# Reading a minibinder's interface with a MarR family regulator, swap by swap

The target is a MarR family DNA-binding transcriptional regulator from Fulvimarina manganoxydans, or possibly one domain of it.

Target sequence: MDILSERSIAFLLFEANQLLESSFMRRFGEEKLSFLQIRIIGRLYIYEGCSQRDLGKAMNLDAMVVSRQVDRLVELDLLERRMSETDRRARRLYLTNRAIALRDDLYKKSMDVMEMALKSAAEDDIQRFKAVLVSFVDNLKQDQFDRETERDRF

Starting minibinder, 82 residues: MTKAEKIKKAEEFVEELKKKYPQFDDEEFEALRSVFYVFVERSDEMTLEEQKAEFRWRMKFFPDFFPATKEEVEKKLEELEG

Co-folded model of the target and the binder:
Amino acid sequence: MDILSERSIAFLLFEANQLLESSFMRRFGEEKLSFLQIRIIGRLYIYEGCSQRDLGKAMNLDAMVVSRQVDRLVELDLLERRMSETDRRARRLYLTNRAIALRDDLYKKSMDVMEMALKSAAEDDIQRFKAVLVSFVDNLKQDQFDRETERDRF
Amino acid sequence: MTKAEKIKKAEEFVEELKKKYPQFDDEEFEALRSVFYVFVERSDEMTLEEQKAEFRWRMKFFPDFFPATKEEVEKKLEELEG
């Protein structure tokens, strides 16, 4: 595929991501959170209890960036750090009651964006699109793992 | 049971589910472990019914991430509480 074409899959994915981010942020403007902070909270709705180190690896963020963002979210009463029962050096991340209270609103706003974006698509087309995206993401994760493993051998 | 013992039993349960549902990958089982980590971590702060409601919320909004039925998970939460 030619990624320089406006109709290429790669170009469309870059544009779709930018438009999704801006549409989402317009709906969350009153929360006074950055997009990165929203992404961290969103990940923790699924992976609450993960270590701070693993959060950084999963999101491709260096340790100082993660630490500053988590510090800020703790100051906003949206996250807590707790020491792991099984690894005393691990800091594990938990959502506060305030962050949990936001999740229905965040979910609804996310669904409103996705419903608008997909309004003209048939359900069968949406399911096929999702299957392709899952495969696409899995292949890129595997490629990144393979390249990092090869570099670590040196 | 201590918190460490509950975590051990939850981990054993997840390993059993990996055998039952081999079509899922590490990310989905990690999401399932998160349910149990939260349950154990907050057992002094939340009732069993609040923890079941928490899991039902996760299933409602992230249904593709949980390689177990609602019944399987809630039964395990009951066992870990009692």

The site spans helical residues of the target (Y45, I46, Y47, I100, R103, D104 and Y107), strand residues (R82, R92, Y94 and L95) and loop residues (E48, G49, E85 and T86). The binder faces it mainly with helices 2 and 3.

All structures here are computed, and each change in binding reflects a model's assessment of the predicted interface, not a measurement. Every candidate carries one or more swaps in the binder and is compared with the current lead, which at first is the starting design.

## Candidate 1: R42Q+R58D

R42Q+R58D is predicted to weaken binding. In the lead, both binder arginines form salt bridges with target E48. They also donate hydrogen bonds to the target's backbone, R42 from helix 2 to L95 and R58 from helix 3 to I46.

Glutamine removes one positive charge and aspartate reverses the other, which plausibly leaves target E48 facing repulsion. The candidate has no reliable predicted pose, and the two effects cannot be separated. The starting design remains the lead.

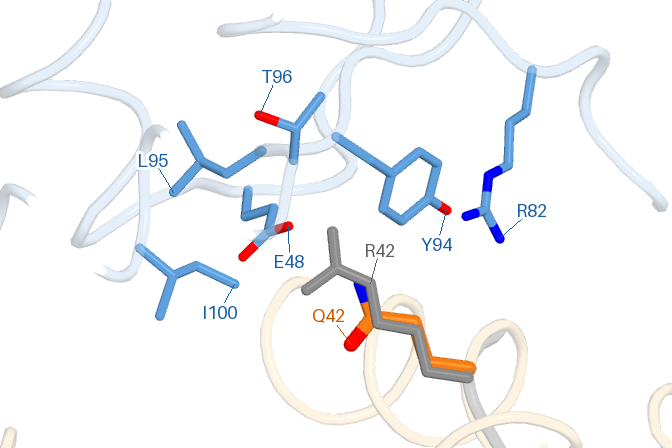
R42Q, overlaid on the earlier design's pose near target E48, R82 and L95, with the old side chain in gray, the new one in orange and target residues in blue. These views use one predicted model apiece and draw its polar contacts as dashes; the text counts only contacts that most of the models share.

## Candidate 2: K60M+F65V

Predicted affinity falls sharply with K60M+F65V. Binder K60, in helix 3, only grazes target Y107, while F65, in helix 4, rests against target I46. Methionine removes a charge, and valine is much smaller than the ring it replaces. Losing cover over target I46 could matter, but the model cannot place this candidate with confidence, and either swap might be responsible. Neither is kept.

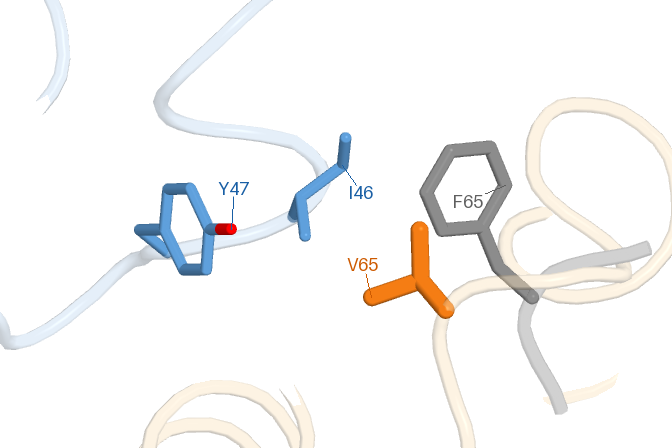
F65V beside target I46 and Y47.

## Candidate 3: F61V+D64Y

The pair F61V+D64Y is computed to be strongly unfavorable. In the lead, F61 of helix 3 lies against target Y107, and D64 of helix 4 forms a salt bridge with target K130. Valine offers little surface to an aromatic ring, and tyrosine cannot supply aspartate's charge. Either loss could explain why no dependable pose emerges, and the lead is unchanged.

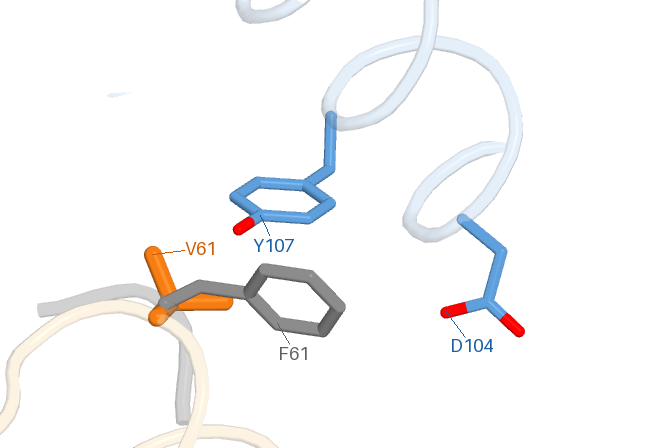
F61V with target D104 and Y107.

## Candidate 4: K60L

K60L alone is predicted to weaken binding greatly. The lysine's faint contact with target Y107 does not explain so large an effect, and the variant has no trustworthy pose to inspect. Both hydrophobic replacements tried here accompany steep predicted losses, so the charge may matter, perhaps within the binder itself. This also cautions against blaming candidate 2 on F65V. Lysine stays.

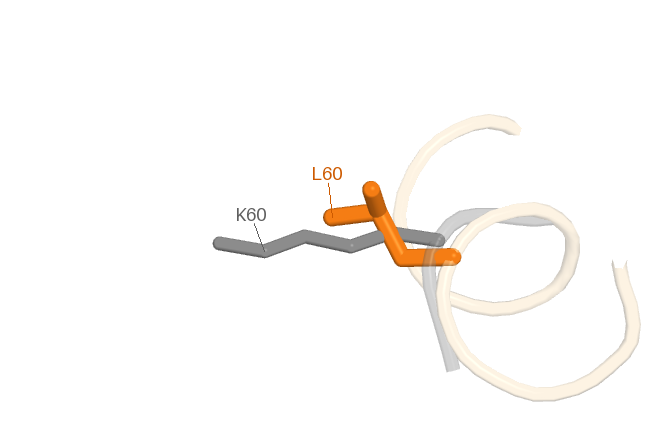
K60L overlaid on the earlier design's pose, with no target residue near enough to draw.

## Candidate 5: E54D

With E54D, predicted affinity rises. This helix 3 position forms a salt bridge with target R103 both before and after the swap. Aspartate carries the same charge on a side chain one carbon shorter, and may hold it in place with less flexibility, although the contacts themselves show no difference. This candidate becomes the current lead.

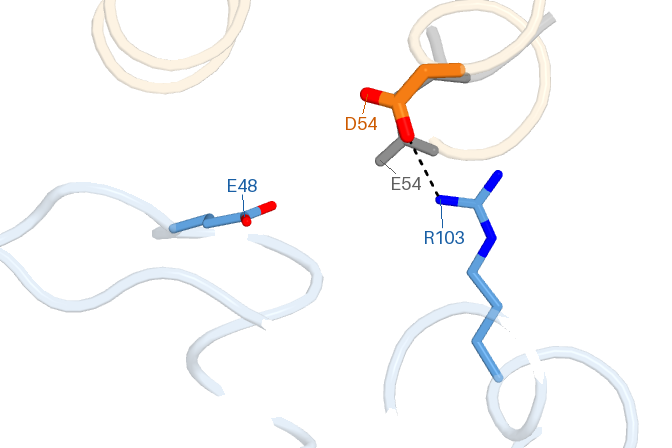
E54D with target R103 and E48.

## Candidate 6: D25S+T69V

D25S+T69V is predicted to strengthen binding substantially. Binder D25 sits in a loop close to target D138, putting two negative charges together. Neutral serine makes no lasting target contact, so relief of that repulsion is a reasonable explanation. Position 69, in helix 4, has no persistent target contact as either threonine or valine, but an indirect contribution cannot be excluded.

The interface also shifts. The backbone of binder E27 gains a hydrogen bond to target Y47, W57 now touches target Y107, and R58 gains a hydrogen bond to the backbone of target Y45. Meanwhile, binder E45 loses its salt bridge to target R82, D64 loses its bridge to target K130, and F65 leaves target I46, suggesting that these contacts are dispensable in this pose. Both swaps enter the lead.

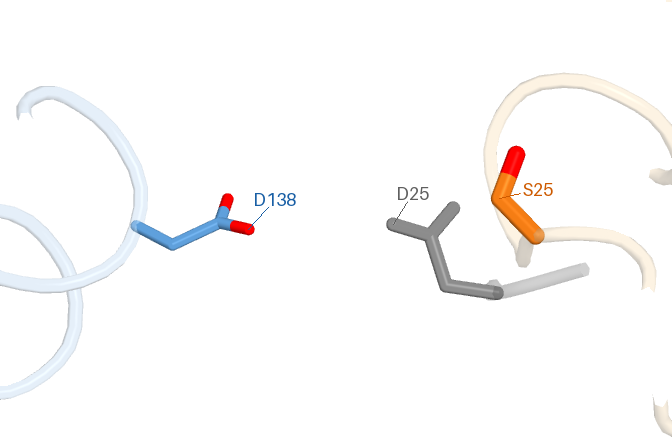
D25S near target D138.

## Candidate 7: I7M+R58H

I7M+R58H brings a steep fall in predicted affinity. In the current lead, I7 of helix 1 packs against target T86. Binder R58, though close to the positive target R103, pairs with target E48 and hydrogen-bonds to the backbone of target Y45 and I46.

Histidine is shorter and mostly neutral, so it probably cannot reproduce that network. Methionine's greater flexibility could also play a part. The binder's placement becomes uncertain, and both swaps are dropped.

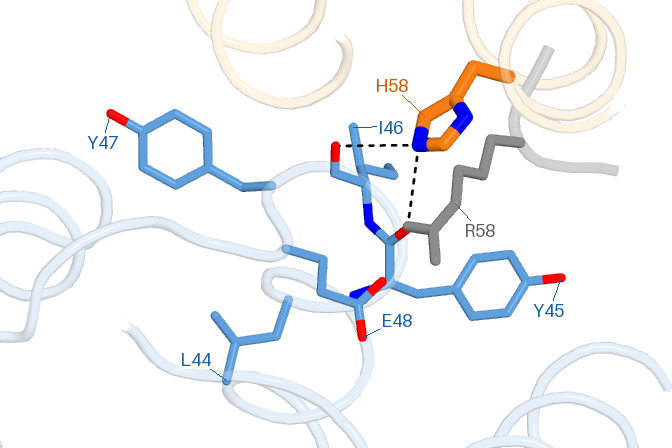
R58H beside the target stretch from L44 to E48.

## Candidate 8: F62L

F62L is computed to be highly unfavorable. Binder F62, in the loop after helix 3, packs against target I46, whereas leucine makes no steady contact with the target. Binder F61 picks up target Y45, but I7 loses target T86, and both E30's packing and E27's backbone hydrogen bond to target Y47 disappear.

Hydrophobicity alone therefore seems insufficient here. The ring's reach and flat shape may help seat the binder across the whole site. The lead keeps F62.

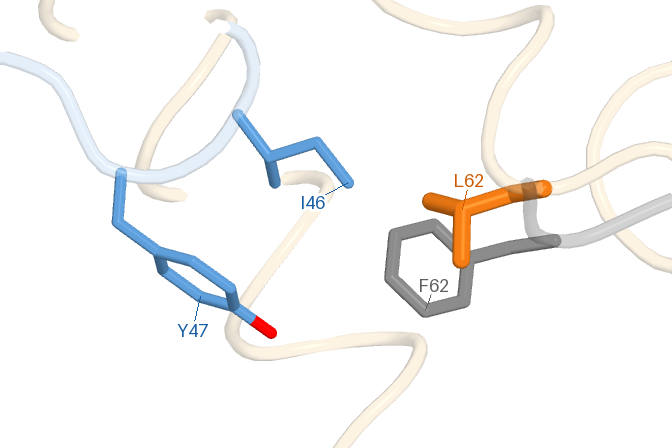
F62L next to target I46 and Y47.

## Candidate 9: E30M+R42E

Binding is predicted to weaken severely with E30M+R42E. Both positions lie in helix 2, where E30 packs against target Y47 and R42 engages target E48 and the backbone of target L95. Methionine could in principle still lie against a tyrosine. Glutamate at 42, however, would face another acid and could not donate arginine's hydrogen bond. That makes R42E the likelier cause, though the swaps are not separated and no convincing pose results. The lead stands.

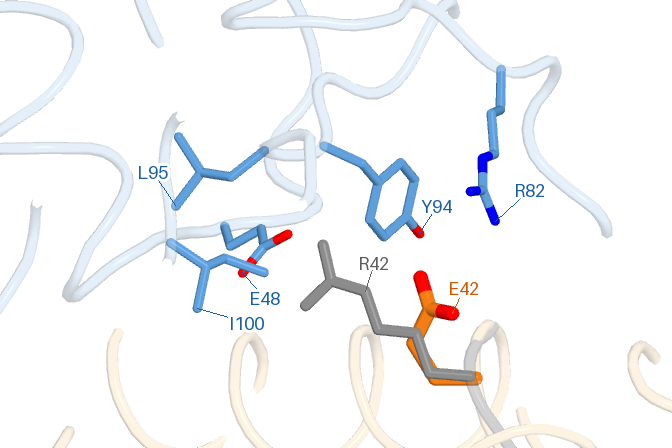
R42E overlaid on the earlier design's pose, near target E48, R82, Y94 and L95.

## Candidate 10: I7Y+R58N

For I7Y+R58N, predicted affinity drops a long way. Tyrosine puts a bulky ring where binder I7 meets target T86. Asparagine can donate hydrogen bonds, but it lacks the charge and reach with which R58 engages target E48 and the neighboring backbone. With the pose unresolved, crowding at one position and lost bonding at the other are both possible. Neither swap goes forward.

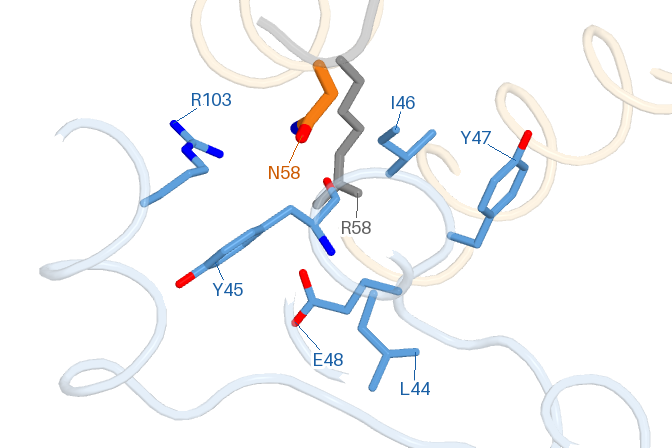
R58N overlaid on the earlier design's pose, with target L44 to E48 and R103.

## Candidate 11: R58Y+F61V

The computed effect of R58Y+F61V is very unfavorable. These swaps alter neighboring turns of helix 3. Tyrosine is large but offers no positive charge to target E48, while valine removes a ring that, in the current lead, contacts both target I46 and Y107. Polar bonding and nonpolar packing probably both suffer, although the model finds no secure pose to confirm it. The lead is retained.

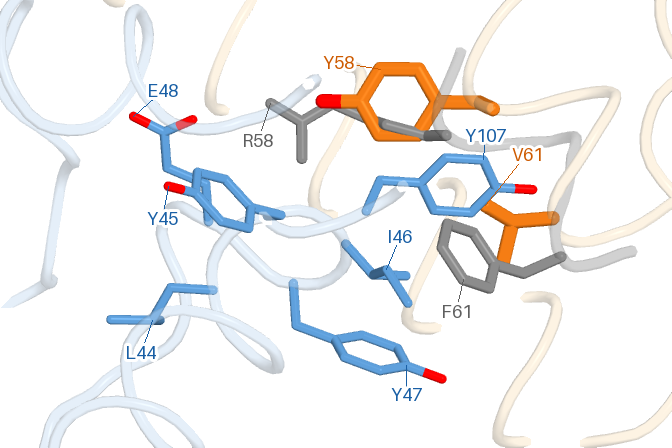
R58Y+F61V overlaid on the earlier design's pose, with target L44 to E48 and Y107.

## Candidate 12: E27L+R42V

E27L+R42V is predicted to weaken binding markedly. Binder E27, in helix 2, forms a salt bridge with target K141 and a backbone hydrogen bond to target Y47. Leucine could preserve the backbone bond, but not the bridge. Valine at 42 can replace neither arginine's pairing with target E48 nor its bond to the backbone of target L95.

The candidate yields no credible pose and is set aside. Every replacement of R42 has accompanied a predicted loss, though always alongside another swap.

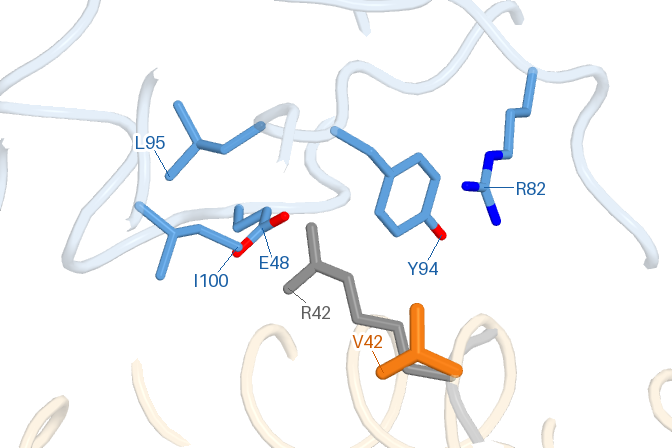
R42V overlaid on the earlier design's pose, near target E48, R82, Y94 and L95.

## Candidate 13: Y37E+V38S

Predicted affinity rises with Y37E+V38S. In helix 2, binder Y37 packs against target G49 and R92. Glutamate keeps that packing and adds a salt bridge to target R92 and a hydrogen bond to target Y94. Next door, V38 merely rests against target E48, while serine hydrogen-bonds to it.

Elsewhere, binder E45 regains its bridge to target R82 and R58 packs against target I46. Binder E27 loses its bridge to target K141, and R58 its bond to the backbone of target Y45. Both new side chains appear to suit this polar patch, so the credit cannot be divided. The pair is carried into the current lead.

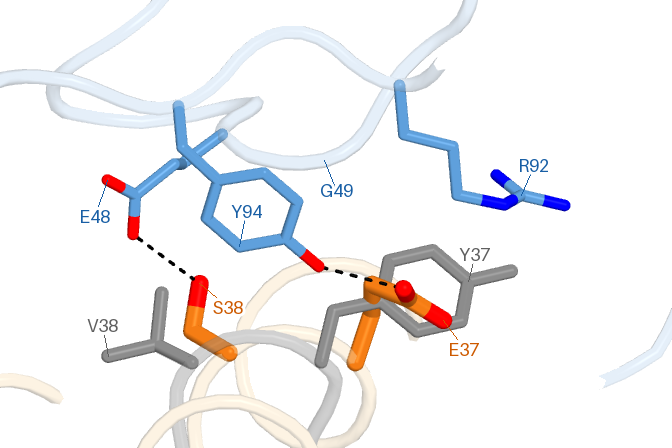
Y37E+V38S with target E48, G49, R92 and Y94.

## Candidate 14: E45W

A large fall in predicted affinity follows E45W. Binder E45, in the loop between helices 2 and 3, pairs with target R82. Tryptophan removes the charge and adds considerable bulk, and the model no longer settles on a pose. Because candidate 6 fared well without this salt bridge, its loss may not be the whole explanation, and the loop may also accommodate a large ring poorly. E45 stays.

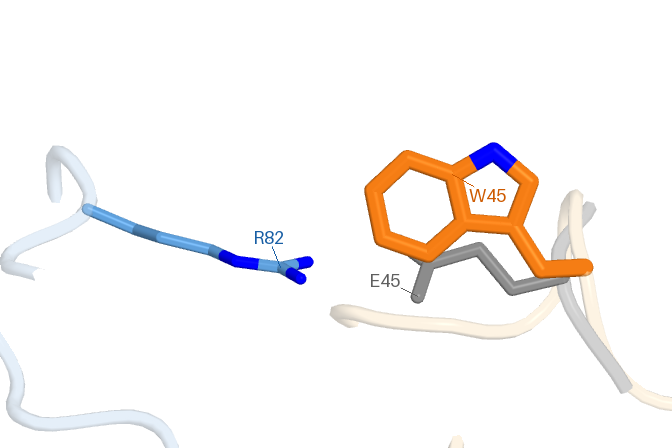
E45W overlaid on the earlier design's pose beside target R82.

## Candidate 15: R58N

On its own, R58N is computed to be strongly unfavorable. In the current lead, the arginine packs against target I46, hydrogen-bonds to its backbone and pairs with target E48. Short, neutral asparagine is unlikely to do all of that, and no reliable pose is found.

This isolates position 58, showing that it can produce a large predicted loss without the I7Y of candidate 10. A need for a long, positive side chain also fits the aspartate, histidine and tyrosine results. The lead keeps R58.

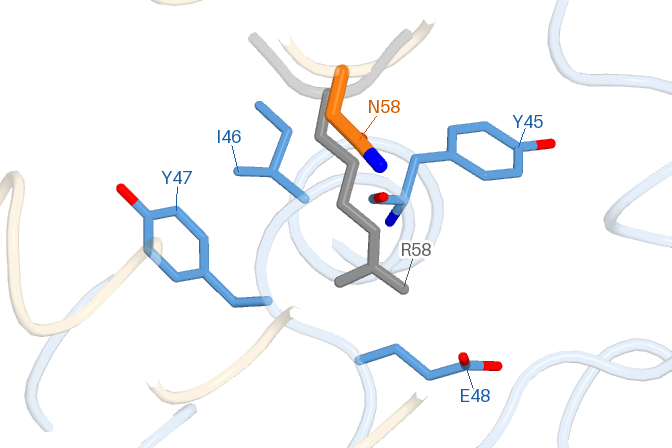
R58N overlaid on the earlier design's pose, with target Y45, I46, Y47 and E48.

## Candidate 16: K3R

K3R leaves predicted affinity essentially unchanged. Binder K3, in helix 1, packs against target E85, and arginine turns that contact into a salt bridge. Binder E37 also loses its packing on target G49. A bridge at the edge of the site may add little because water competes for both charges. The lead keeps K3.

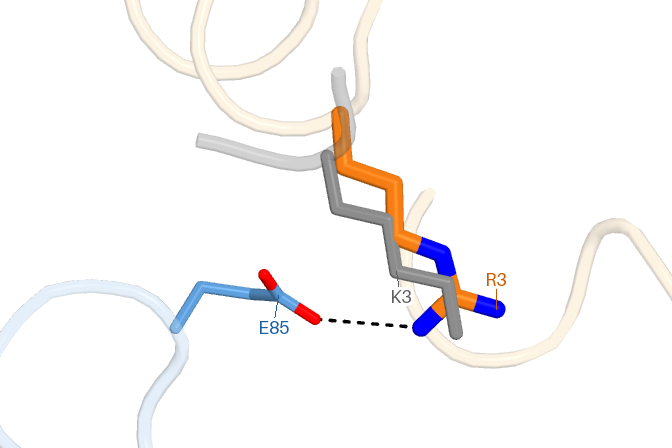
K3R beside target E85.

## The resulting design

The best design overall is candidate 13, which carries D25S+Y37E+V38S+E54D+T69V. It is predicted to bind much more strongly than the starting design, with a confidently modelled interface.

Final sequence: MTKAEKIKKAEEFVEELKKKYPQFSDEEFEALRSVFESFVERSDEMTLEEQKADFRWRMKFFPDFFPAVKEEVEKKLEELEG

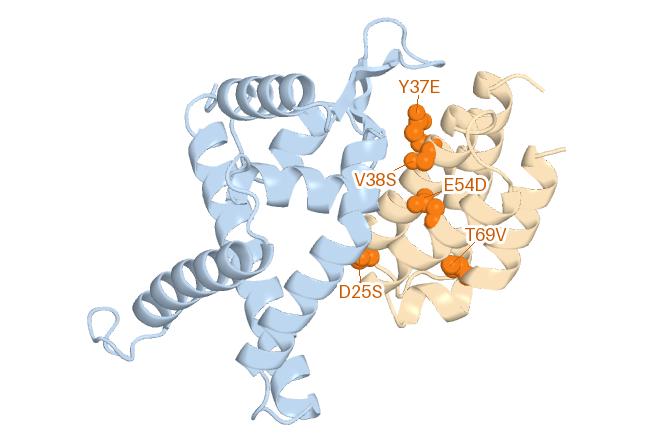
The final complex, with the target in pale blue, the binder in pale orange and the side chains that differ from the start as orange spheres.

## What this target wants from a binder

The predictions favor a binder that surrounds the target stretch from Y45 to E48. Target E48 takes long, positive side chains at binder positions 42 and 58, which also bond to the target's backbone, and a small hydroxyl at 38. The evidence is most direct for R58. Binder S34 supplies further backbone hydrogen bonds and joins E30 and A31 against target Y47.

The nonpolar surface formed by target Y45, I46 and Y107 is covered by aromatic rings at binder positions 57, 61 and 62, with F62 supported by a single swap and W57 untested. Around this center, the predictions favor acids facing the target's arginines: binder E37 at R92, E41 and E45 at R82, and the shorter D54 at R103. A neutral residue at binder position 25 appears preferable near target D138.

The changes to avoid, according to the models, are removing or reversing the positive charges beside target E48, shrinking the aromatic side chains, placing tryptophan at binder position 45, and making binder K60 hydrophobic, even though its visible contact is modest.